Scientist: The target is a bacterial response regulatory domain-containing protein, and the binder is a nanobody, each numbered sequentially along the chain shown.
Target sequence: MSRILVVEDNEGNLELIRVVLEMAGYEVIGASSADVGLLAARKAHPDLILMDMHLPGMDGYEATRIIKGDKELKHIPVIAVTAVTDRTDEERVRACGCEGFIAKPVDTRSLAAQIAEFLKLGGVEPS
Starting binder sequence: QVQLQESGGGLVQPGGSLRLSCAASGTTSVLNAMGWYRQAPGKERELVASILKTGITRYAESVEGRFTISRDNVKNTLYLQMNSLKPEDTAMYYCRDYFGGSWGQGTQVTVSS

A model of the two together, with the target as the first chain:
């Protein structure tokens, strides 16, 4: 069972993502802040991280740079969850080390298929 | 949007080697995760190899030990070195930028005696 860490400070958004992914057969670990997310990544060893880029305190860009600079975590694909609406936003997401993005608002009909494709990057077969 | 152009395919005998290239344009930054896929006639497109921005690579079991994915961040180019080619490797090979979901047009590899 593939394990997905979801870092999202909005409880409604987190629960929406959790429900969709759990129904698709994934194990979901939620984190309400980047700091909690980093601790969860080290403890749970997720196969993929969904990172809301706009978090209070440490934002998703800084959190992703920390993950990608950490020898124990850098193998985990990080996928941005963000409203990428122009080239400047896309370039920021690419530069921090995200391997892809999922546009807000999250499309609940396509989310599971998007996750399955990104999991291939980590060498984990889709569940 | 990132634009991808594959090259380097061709006709080669069993046991031969080819090096595929995928030139990326439309971005000034180092590309994120990229991969090579292949599609043989009548089959679904399958992942052959992938490489993360961090340099970590993954291979399909059928090509491990024979194929090597690499990237040149200065040229913004992805490579696939294919050694010990078999007739079963015959396919159209596609480059993918995972971030934007872009595909190249493909380059044909034909392994035939």
């Amino acid at each position: 069972m593939s394990r997905i860490l979801v870092v999202e400070d909005n409880e409604g958004n987190l629960e929406l993502i959790r429900v969709v992914l759990e129904m698709a057969g994934y194990e979901v670990i939620g984190a309400s802040s980047a700091d909690v997310g980093l601790l969860a990544a080290r403890k749970a060893h997720p196969d993929l991280i969904l990172m809301d880029m706009h978090l209070p305190g440490m934002d998703g860009y800084e959190a992703t740079r920390i993950i990608k600079g950490d020898k124990e975590l850098k193998h985990i694909p990080v996928i941005a969850v963000t409203a990428v609406t122009d080239r400047t936003d896309e370039e920021r997401v690419r530069a921090c080390g995200c391997e892809g993005f999922i546009a807000k608002p999250v499309d609940t009909r396509s989310l599971a298929a998007q996750i399955a494709e990104f999991l291939k990057l980590g060498g984990v077969e889709p569940s | 949007q990132v634009q991808l152009q594959e090259s380097g395919g061709g006709l080669v005998q069993p046991g031969g080697s080819l090096r595929l290239s995928c030139a990326a344009s439309g971005t000034t930054s180092v590309l994120n995760a990229m991969g090579w896929y292949r599609q043989a006639p009548g089959k679904e497109r399958e992942l052959v190899a992938s490489i993360l921005k961090t340099g970590i690579t993954r291979y399909a079991e059928s090509v491990e030990g024979r194929f090597t994915i690499s990237r040149d961040n200065v040229k913004n180019t992805l490579y696939l070195q294919m050694n010990s080619l078999k007739p079963e490797d015959t396919a159209m090979y596609y480059c993918r930028d995972y971030f934007g979901g872009s595909w190249g047009q493909g380059t044909q590899v034909t392994v035939s005696s």
Whether a swap helps or hurts binding is a computed prediction here, as are the structures, and no measurement has confirmed any of it. The first candidate is S50A + D97W, one swap in CDR2 and one in CDR3. How does it do?

Colleague: The modelled interface deteriorates sharply, so the start remains the running best. In the starting model, binder S50 only grazes target K120 and L121, while binder D97 forms a salt bridge with target R94. With both swaps, the prediction no longer settles on a placement for the binder. Tryptophan is uncharged and cannot replace that salt bridge, which is a likely part of the trouble, but the pair can't be split into separate effects.

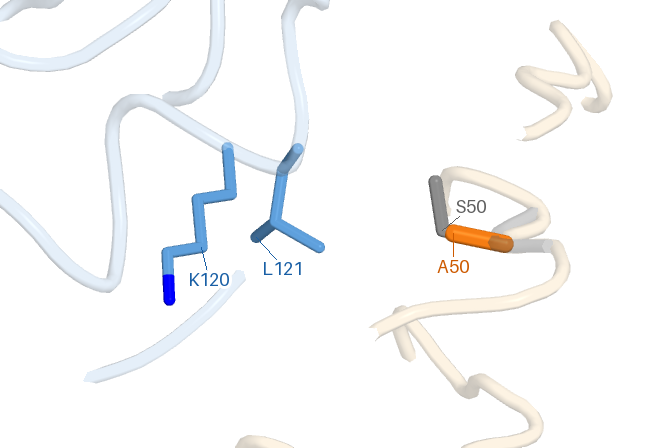
S50A laid onto the earlier design's pose, with the old side chain gray, the new one orange, and target residues K120 and L121 blue. Throughout, dashed lines are the polar contacts of just the one model drawn; some don't hold up in repeat predictions, and the text doesn't count them.

Scientist: Next is F99Y, a single swap in CDR3. What does adding one hydroxyl to that ring do?

Colleague: It makes the modelled interface much worse, and the running best is unchanged. Binder F99 lies against target E90, V93, R94, E99, G100 and F101, and its backbone hydrogen-bonds with the backbone of target E99. The tyrosine version gives no dependable placement. Since the two side chains differ only by the hydroxyl, the added polarity is probably unwelcome here.

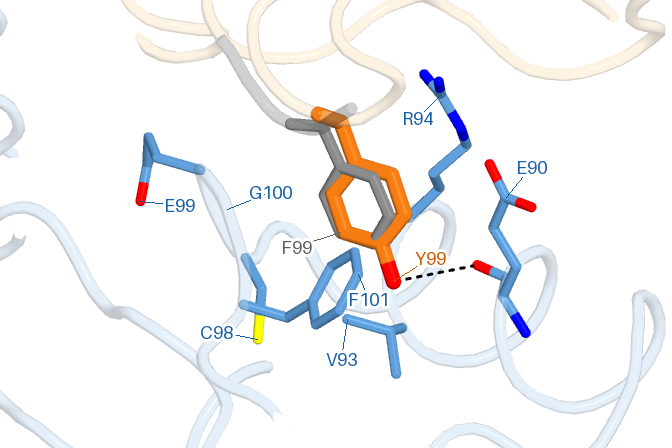
F99Y, with target residues E90, V93, R94, C98, E99, G100 and F101.

Scientist: Now N32E + K53N, which changes CDR1 and CDR2 together.

Colleague: A large deterioration in the modelled interface, so neither swap is kept. Binder N32's side chain hydrogen-bonds to the backbone of target R94 and C98 and to the R94 side chain, and it also rests on target R94 and E99. Binder K53's side chain hydrogen-bonds to the backbone of R94. The changed design has no reliable pose. Glutamate brings a negative charge close to target E99, which may repel it, though the shorter N53 could matter just as much.

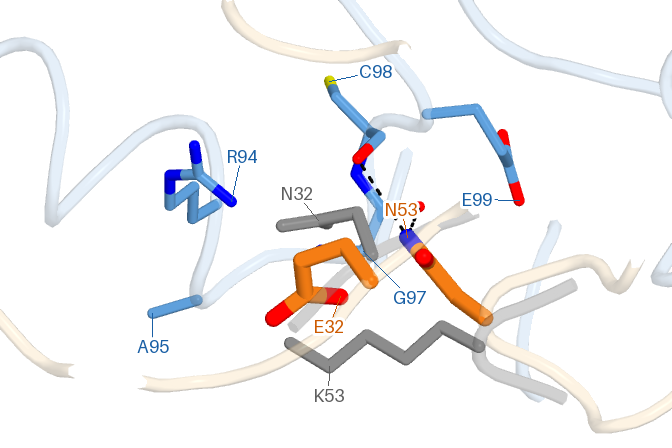
N32E and K53N, with target residues R94, A95, G97, C98 and E99.

Scientist: What about L31I + D97Y, one swap in CDR1 and one in CDR3?

Colleague: Again the modelled interface deteriorates by a wide margin, and the start stays in front. Binder L31 makes only slight contact with target R94, and isoleucine is a close relative of leucine. Binder D97 has more to lose, namely its salt bridge with that same R94. Tyrosine has no negative charge to offer the arginine, which likely hurts, but the pairing leaves the blame unproven. The predicted placement is lost.

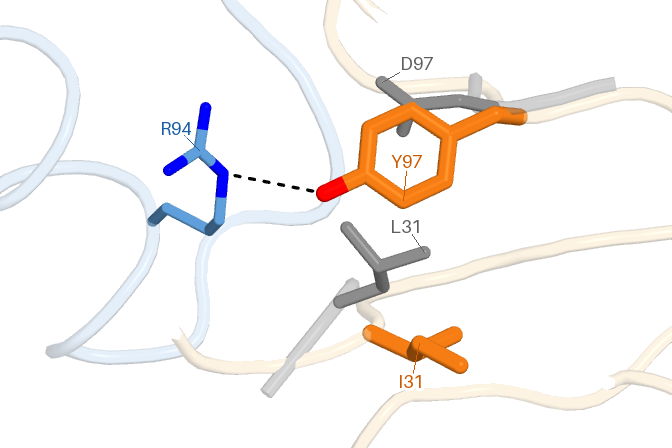
D97Y and L31I, with target residue R94.

Scientist: The next candidate is G26E + D97T, in CDR1 and CDR3. Threonine is at least small and polar.

Colleague: Small and polar doesn't rescue it: the modelled interface is far worse than the running best, which stands. Binder G26 has no lasting contact with the target, whereas D97 pairs with target R94. Threonine is neutral, so that charge pairing cannot form, a plausible reason for the decline. What E26 contributes is unknown, because no trustworthy pose remains to inspect.

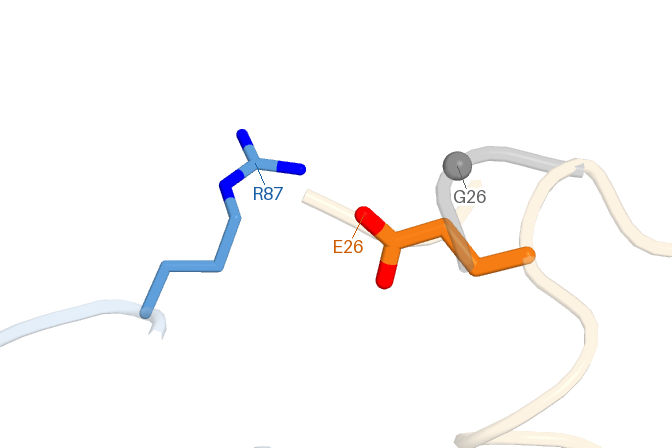
G26E laid onto the earlier design's pose, with target residue R87.

Scientist: Then R58L + R96L, which turns an arginine in CDR2 and another in CDR3 into leucines.

Colleague: The modelled interface suffers badly, and both arginines stay. Binder R58's side chain hydrogen-bonds to the backbone of target G122 and rests on G122 and G123. Binder R96 forms a salt bridge with target E117. Leucine can do neither polar job, which probably contributes to the loss of a settled pose. Which arginine matters more can't be told from this candidate.

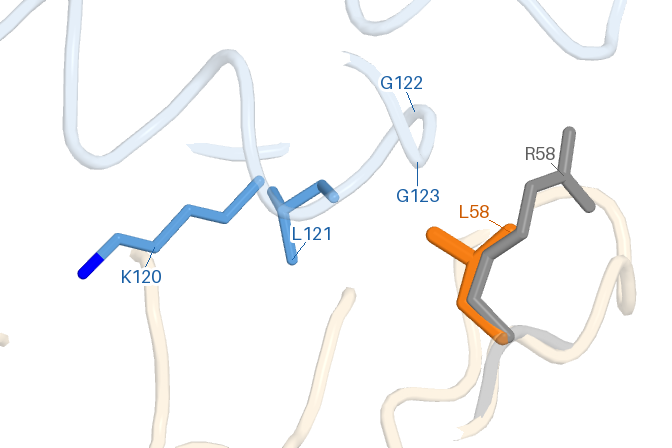
R58L laid onto the earlier design's pose, with target residues K120, L121, G122 and G123.

Scientist: Y98F comes next, alone, in CDR3. This one removes a hydroxyl.

Colleague: Here the modelled interface improves greatly, and Y98F is carried forward in the new running best. Binder residue 98 lies against target L121 both before and after. The only listed loss is elsewhere, where binder N32 no longer rests on target E99. Phenylalanine is less polar than tyrosine and may suit a leucine neighbour better, though the contacts alone don't account for so large a gain.

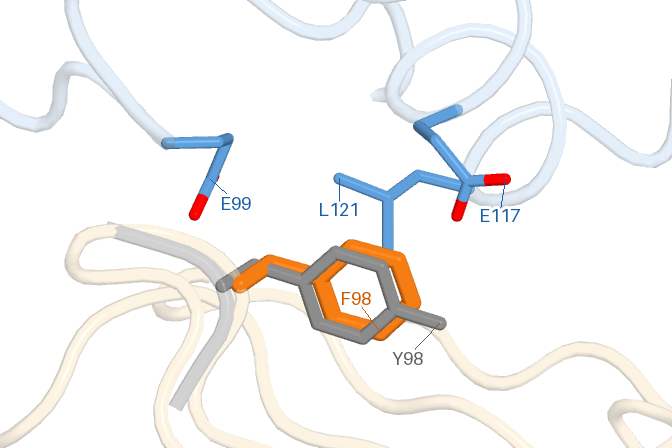
Y98F, with target residues E99, E117 and L121.

Scientist: With F98 in place, try F99L, which swaps the neighbouring aromatic for a smaller greasy side chain.

Colleague: The modelled interface deteriorates plainly, though the binder keeps a pose, and F99 is retained. L99 still lies against target V93, R94, E99 and G100 and picks up C98, but it loses E90 and F101. The backbone hydrogen bonds with E99 survive. Elsewhere the binder trades contacts: N32 loses its hydrogen bond to the R94 side chain, A33 its backbone hydrogen bond to E99, and L52 its packing on H75, while Y37, I56 and R58 each gain one. Leucine is smaller and has no aromatic ring, so it probably covers this patch less fully.

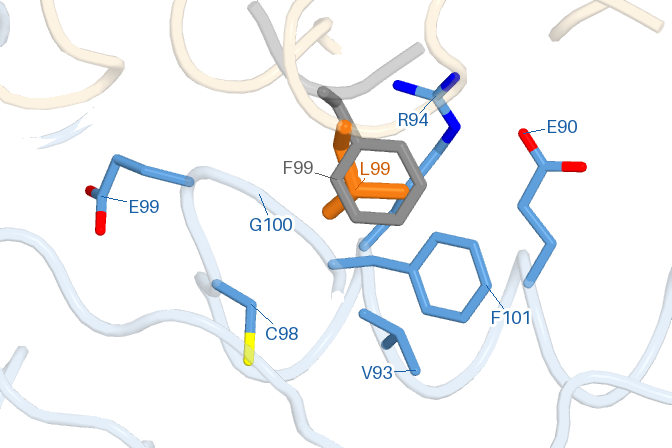
F99L, with target residues E90, V93, R94, C98, E99, G100 and F101.

Scientist: Now the same swap with a partner in CDR2: R58V + F99L.

Colleague: Far worse than the running best, which holds. This pair is informative because F99L has already been tried alone on the same design. That single swap weakened the modelled interface but kept a pose; with R58V added, the pose is gone too. So R58V appears to add harm of its own. In the running best, binder R58 rests on target G123, and valine is shorter and uncharged, so it may not reach as well.

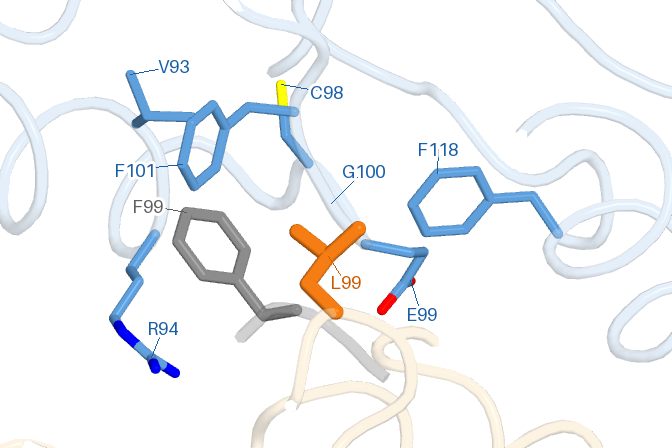
F99L laid onto the earlier design's pose, with target residues V93, R94, C98, E99, G100, F101 and F118.

Scientist: If leucine is too small there, what about a larger aromatic? The candidate is G26R + F99W.

Colleague: The modelled interface still deteriorates, plainly though not drastically, and the running best doesn't change. W99 keeps every target neighbour F99 had, adds C98, and gains a hydrogen bond to E90. But binder D97 loses its salt bridge with target R94, and R58 comes off G123. Tryptophan's extra bulk may disturb its surroundings. R26 touches nothing steadily, yet its share can't be ruled out.

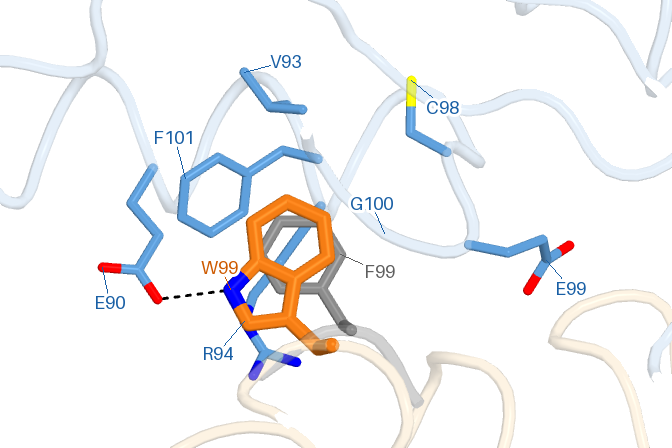
F99W, with target residues E90, V93, R94, C98, E99, G100 and F101.

Scientist: T54D is next, on its own in CDR2. There are lysines nearby, so how does an acid fare?

Colleague: The modelled interface gets worse by a clear step, and T54 stays. In the running best, binder T54 rests on target K68. D54 gives that up and makes only passing contact with target K74. Opposite charges might have been expected to help, but no salt bridge appears, and the contacts don't show why beyond the lost packing.

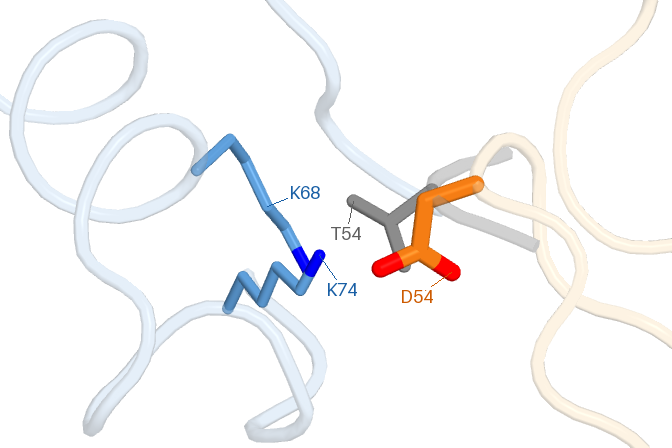
T54D, with target residues K68 and K74.

Scientist: Back to CDR1 with L31G + N32K.

Colleague: That pair sends the modelled interface sharply downhill, so it's dropped. Binder L31 only brushes target R94, but N32 hydrogen-bonds to the backbone of R94 and C98 and to R94's side chain. Lysine puts a positive charge beside that arginine, and repulsion is a reasonable suspect. Glycine could also loosen the loop. No firm pose survives to separate them.

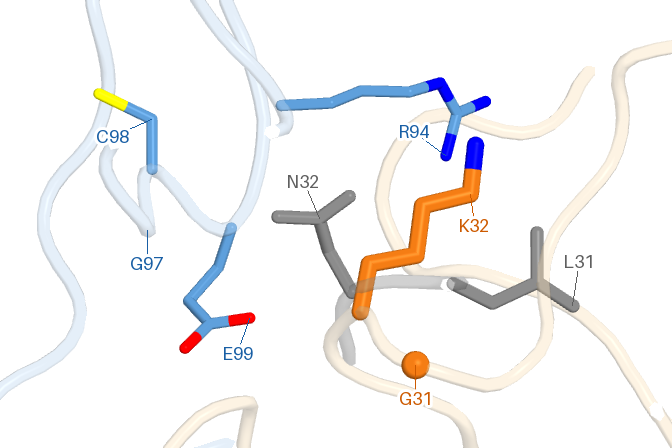
N32K and L31G laid onto the earlier design's pose, with target residues R94, G97, C98 and E99.

Scientist: Then T54D + G100H, which pairs the earlier CDR2 swap with one in CDR3.

Colleague: The modelled interface is far worse, and the running best stands. T54D alone cost less and kept its pose, so G100H seems to bring further harm. Binder G100 barely meets target R94, and histidine is much bulkier than glycine, which may be hard to fit there.

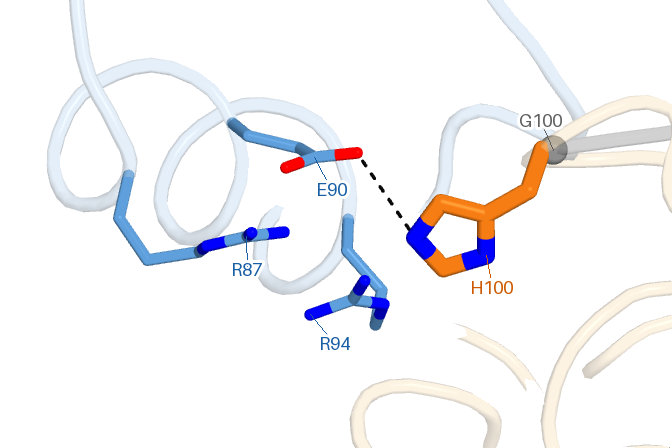
G100H, with target residues R87, E90 and R94.

Scientist: What happens with R96W + D97N, where both charged CDR3 neighbours become neutral?

Colleague: A steep deterioration in the modelled interface, and neither swap is adopted. Binder R96 pairs with target E117, and binder D97 with target R94. Neither replacement carries a charge, so both salt bridges are forfeited, the likeliest reason the pose falls apart. Asparagine is close to aspartate in size, which hints that charge matters at 97, but R96W clouds that reading.

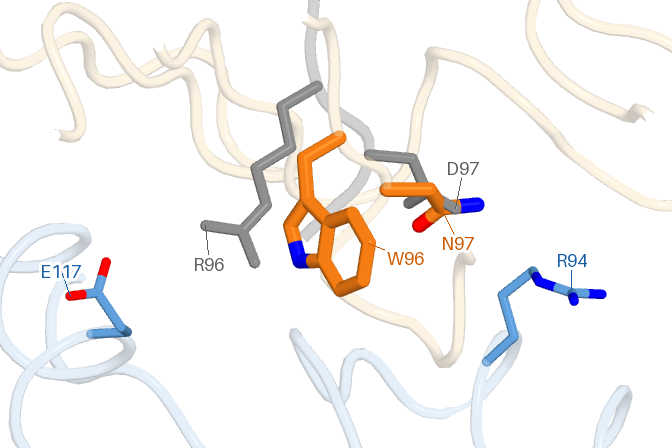
R96W and D97N, with target residues R94 and E117.

Scientist: Next, two CDR2 swaps: L52I + I56S.

Colleague: The modelled interface improves by a large margin, and both swaps join the running best. I52 keeps the leucine's target neighbours, H75, E99 and L121. S56 stays against H75 but exchanges K74 for G122. Binder N32 shifts too, gaining contact with G97, C98 and E99 while losing its packing on R94 and its hydrogen bond to that side chain. Binder A33 loses its backbone hydrogen bond to E99. Small, polar serine may suit this loop edge better than isoleucine, but the gain belongs to the pair.

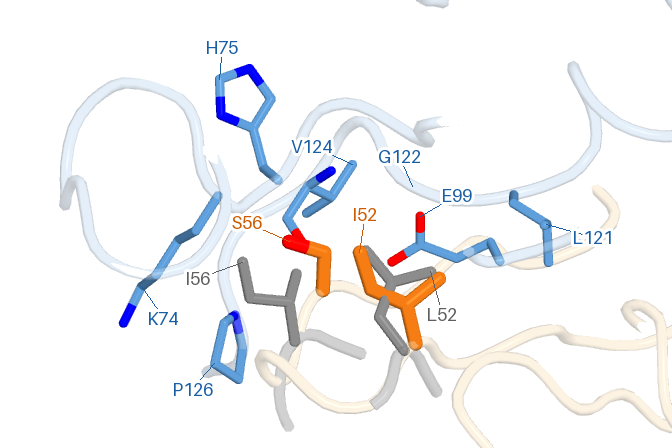
L52I and I56S, with target residues K74, H75, E99, L121, G122, V124 and P126.

Scientist: On that new background, G55P + R58Q, also in CDR2.

Colleague: The modelled interface becomes much worse, so the running best keeps G55 and R58. Binder R58 now rests on target K120; Q58 rests on G122 and G123 instead. Binder S50 also loses its side-chain hydrogen bond to the backbone of K120. P55, like G55, has no steady target contact, but proline is rigid and may strain the loop. The contact changes look modest beside the size of the drop.

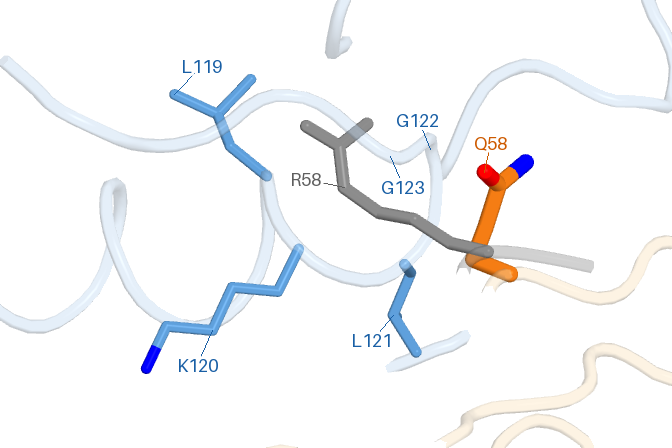
R58Q, with target residues L119, K120, L121, G122 and G123.

Scientist: And L31Y + R96H, in CDR1 and CDR3?

Colleague: The modelled interface stays about level, so the swaps are not carried forward. H96 loses the salt bridge with target E117, Y31 has no steady contact, and binder N32 no longer rests on E99. Those losses would suggest a decline, and the contacts don't explain why none appears. The R96 salt bridge may therefore be less essential than it looks, unless Y31 is compensating.

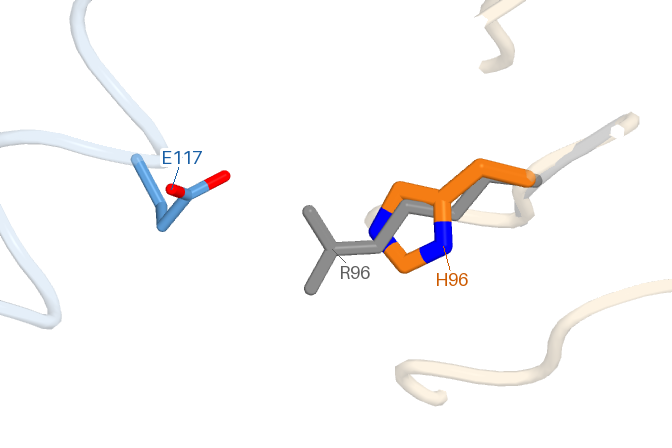
R96H, with target residue E117.

Scientist: Which design ends up best, then?

Colleague: The start plus Y98F, L52I and I56S, with a modelled interface far better than the start's.
Final binder sequence: QVQLQESGGGLVQPGGSLRLSCAASGTTSVLNAMGWYRQAPGKERELVASIIKTGSTRYAESVEGRFTISRDNVKNTLYLQMNSLKPEDTAMYYCRDFFGGSWGQGTQVTVSS

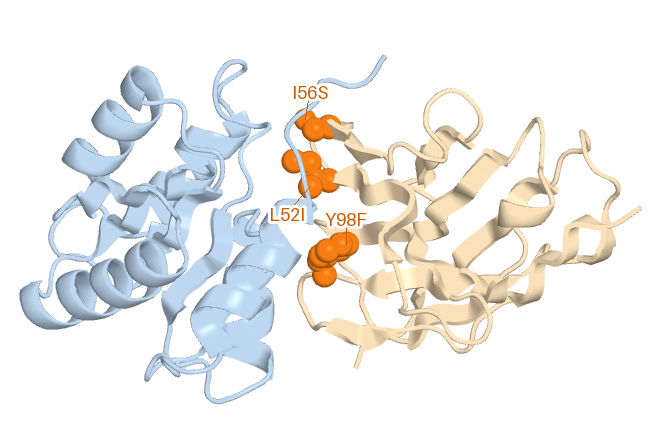
The whole final complex, with the target pale blue, the binder pale orange, and the side chains that differ from the start as orange spheres.

Scientist: What does this target want from a binder, going by all that?

Colleague: The predictions favor an uninterrupted phenylalanine at binder 99, set against target E90, V93, R94 and the stretch from C98 to F101. Leucine and tyrosine each do worse alone, and tryptophan does worse alongside G26R. Next door, phenylalanine at 98 is favored over tyrosine against K120 and L121.

Around that core, they favor keeping an acid at 97 for target R94: four neutral replacements all fare badly, though each came with another swap. Neutral asparagine at 32 reaches the backbone of R94 and C98, and both charged replacements fail, again in pairs. Arginine at 58 looks worth keeping, with R58V the clearest evidence against a change. Arginine at 96 pairs with E117, but the level result with histidine leaves its importance open.

In CDR2, isoleucine at 52 and serine at 56 are favored together near H75, L121 and G122. Threonine at 54 is better than aspartate, despite the lysines nearby.

So avoid adding polarity or cutting size at 99, removing the charge at 97, or putting bulk at G100. Treat proline at 55 with caution, since it was only tried beside R58Q.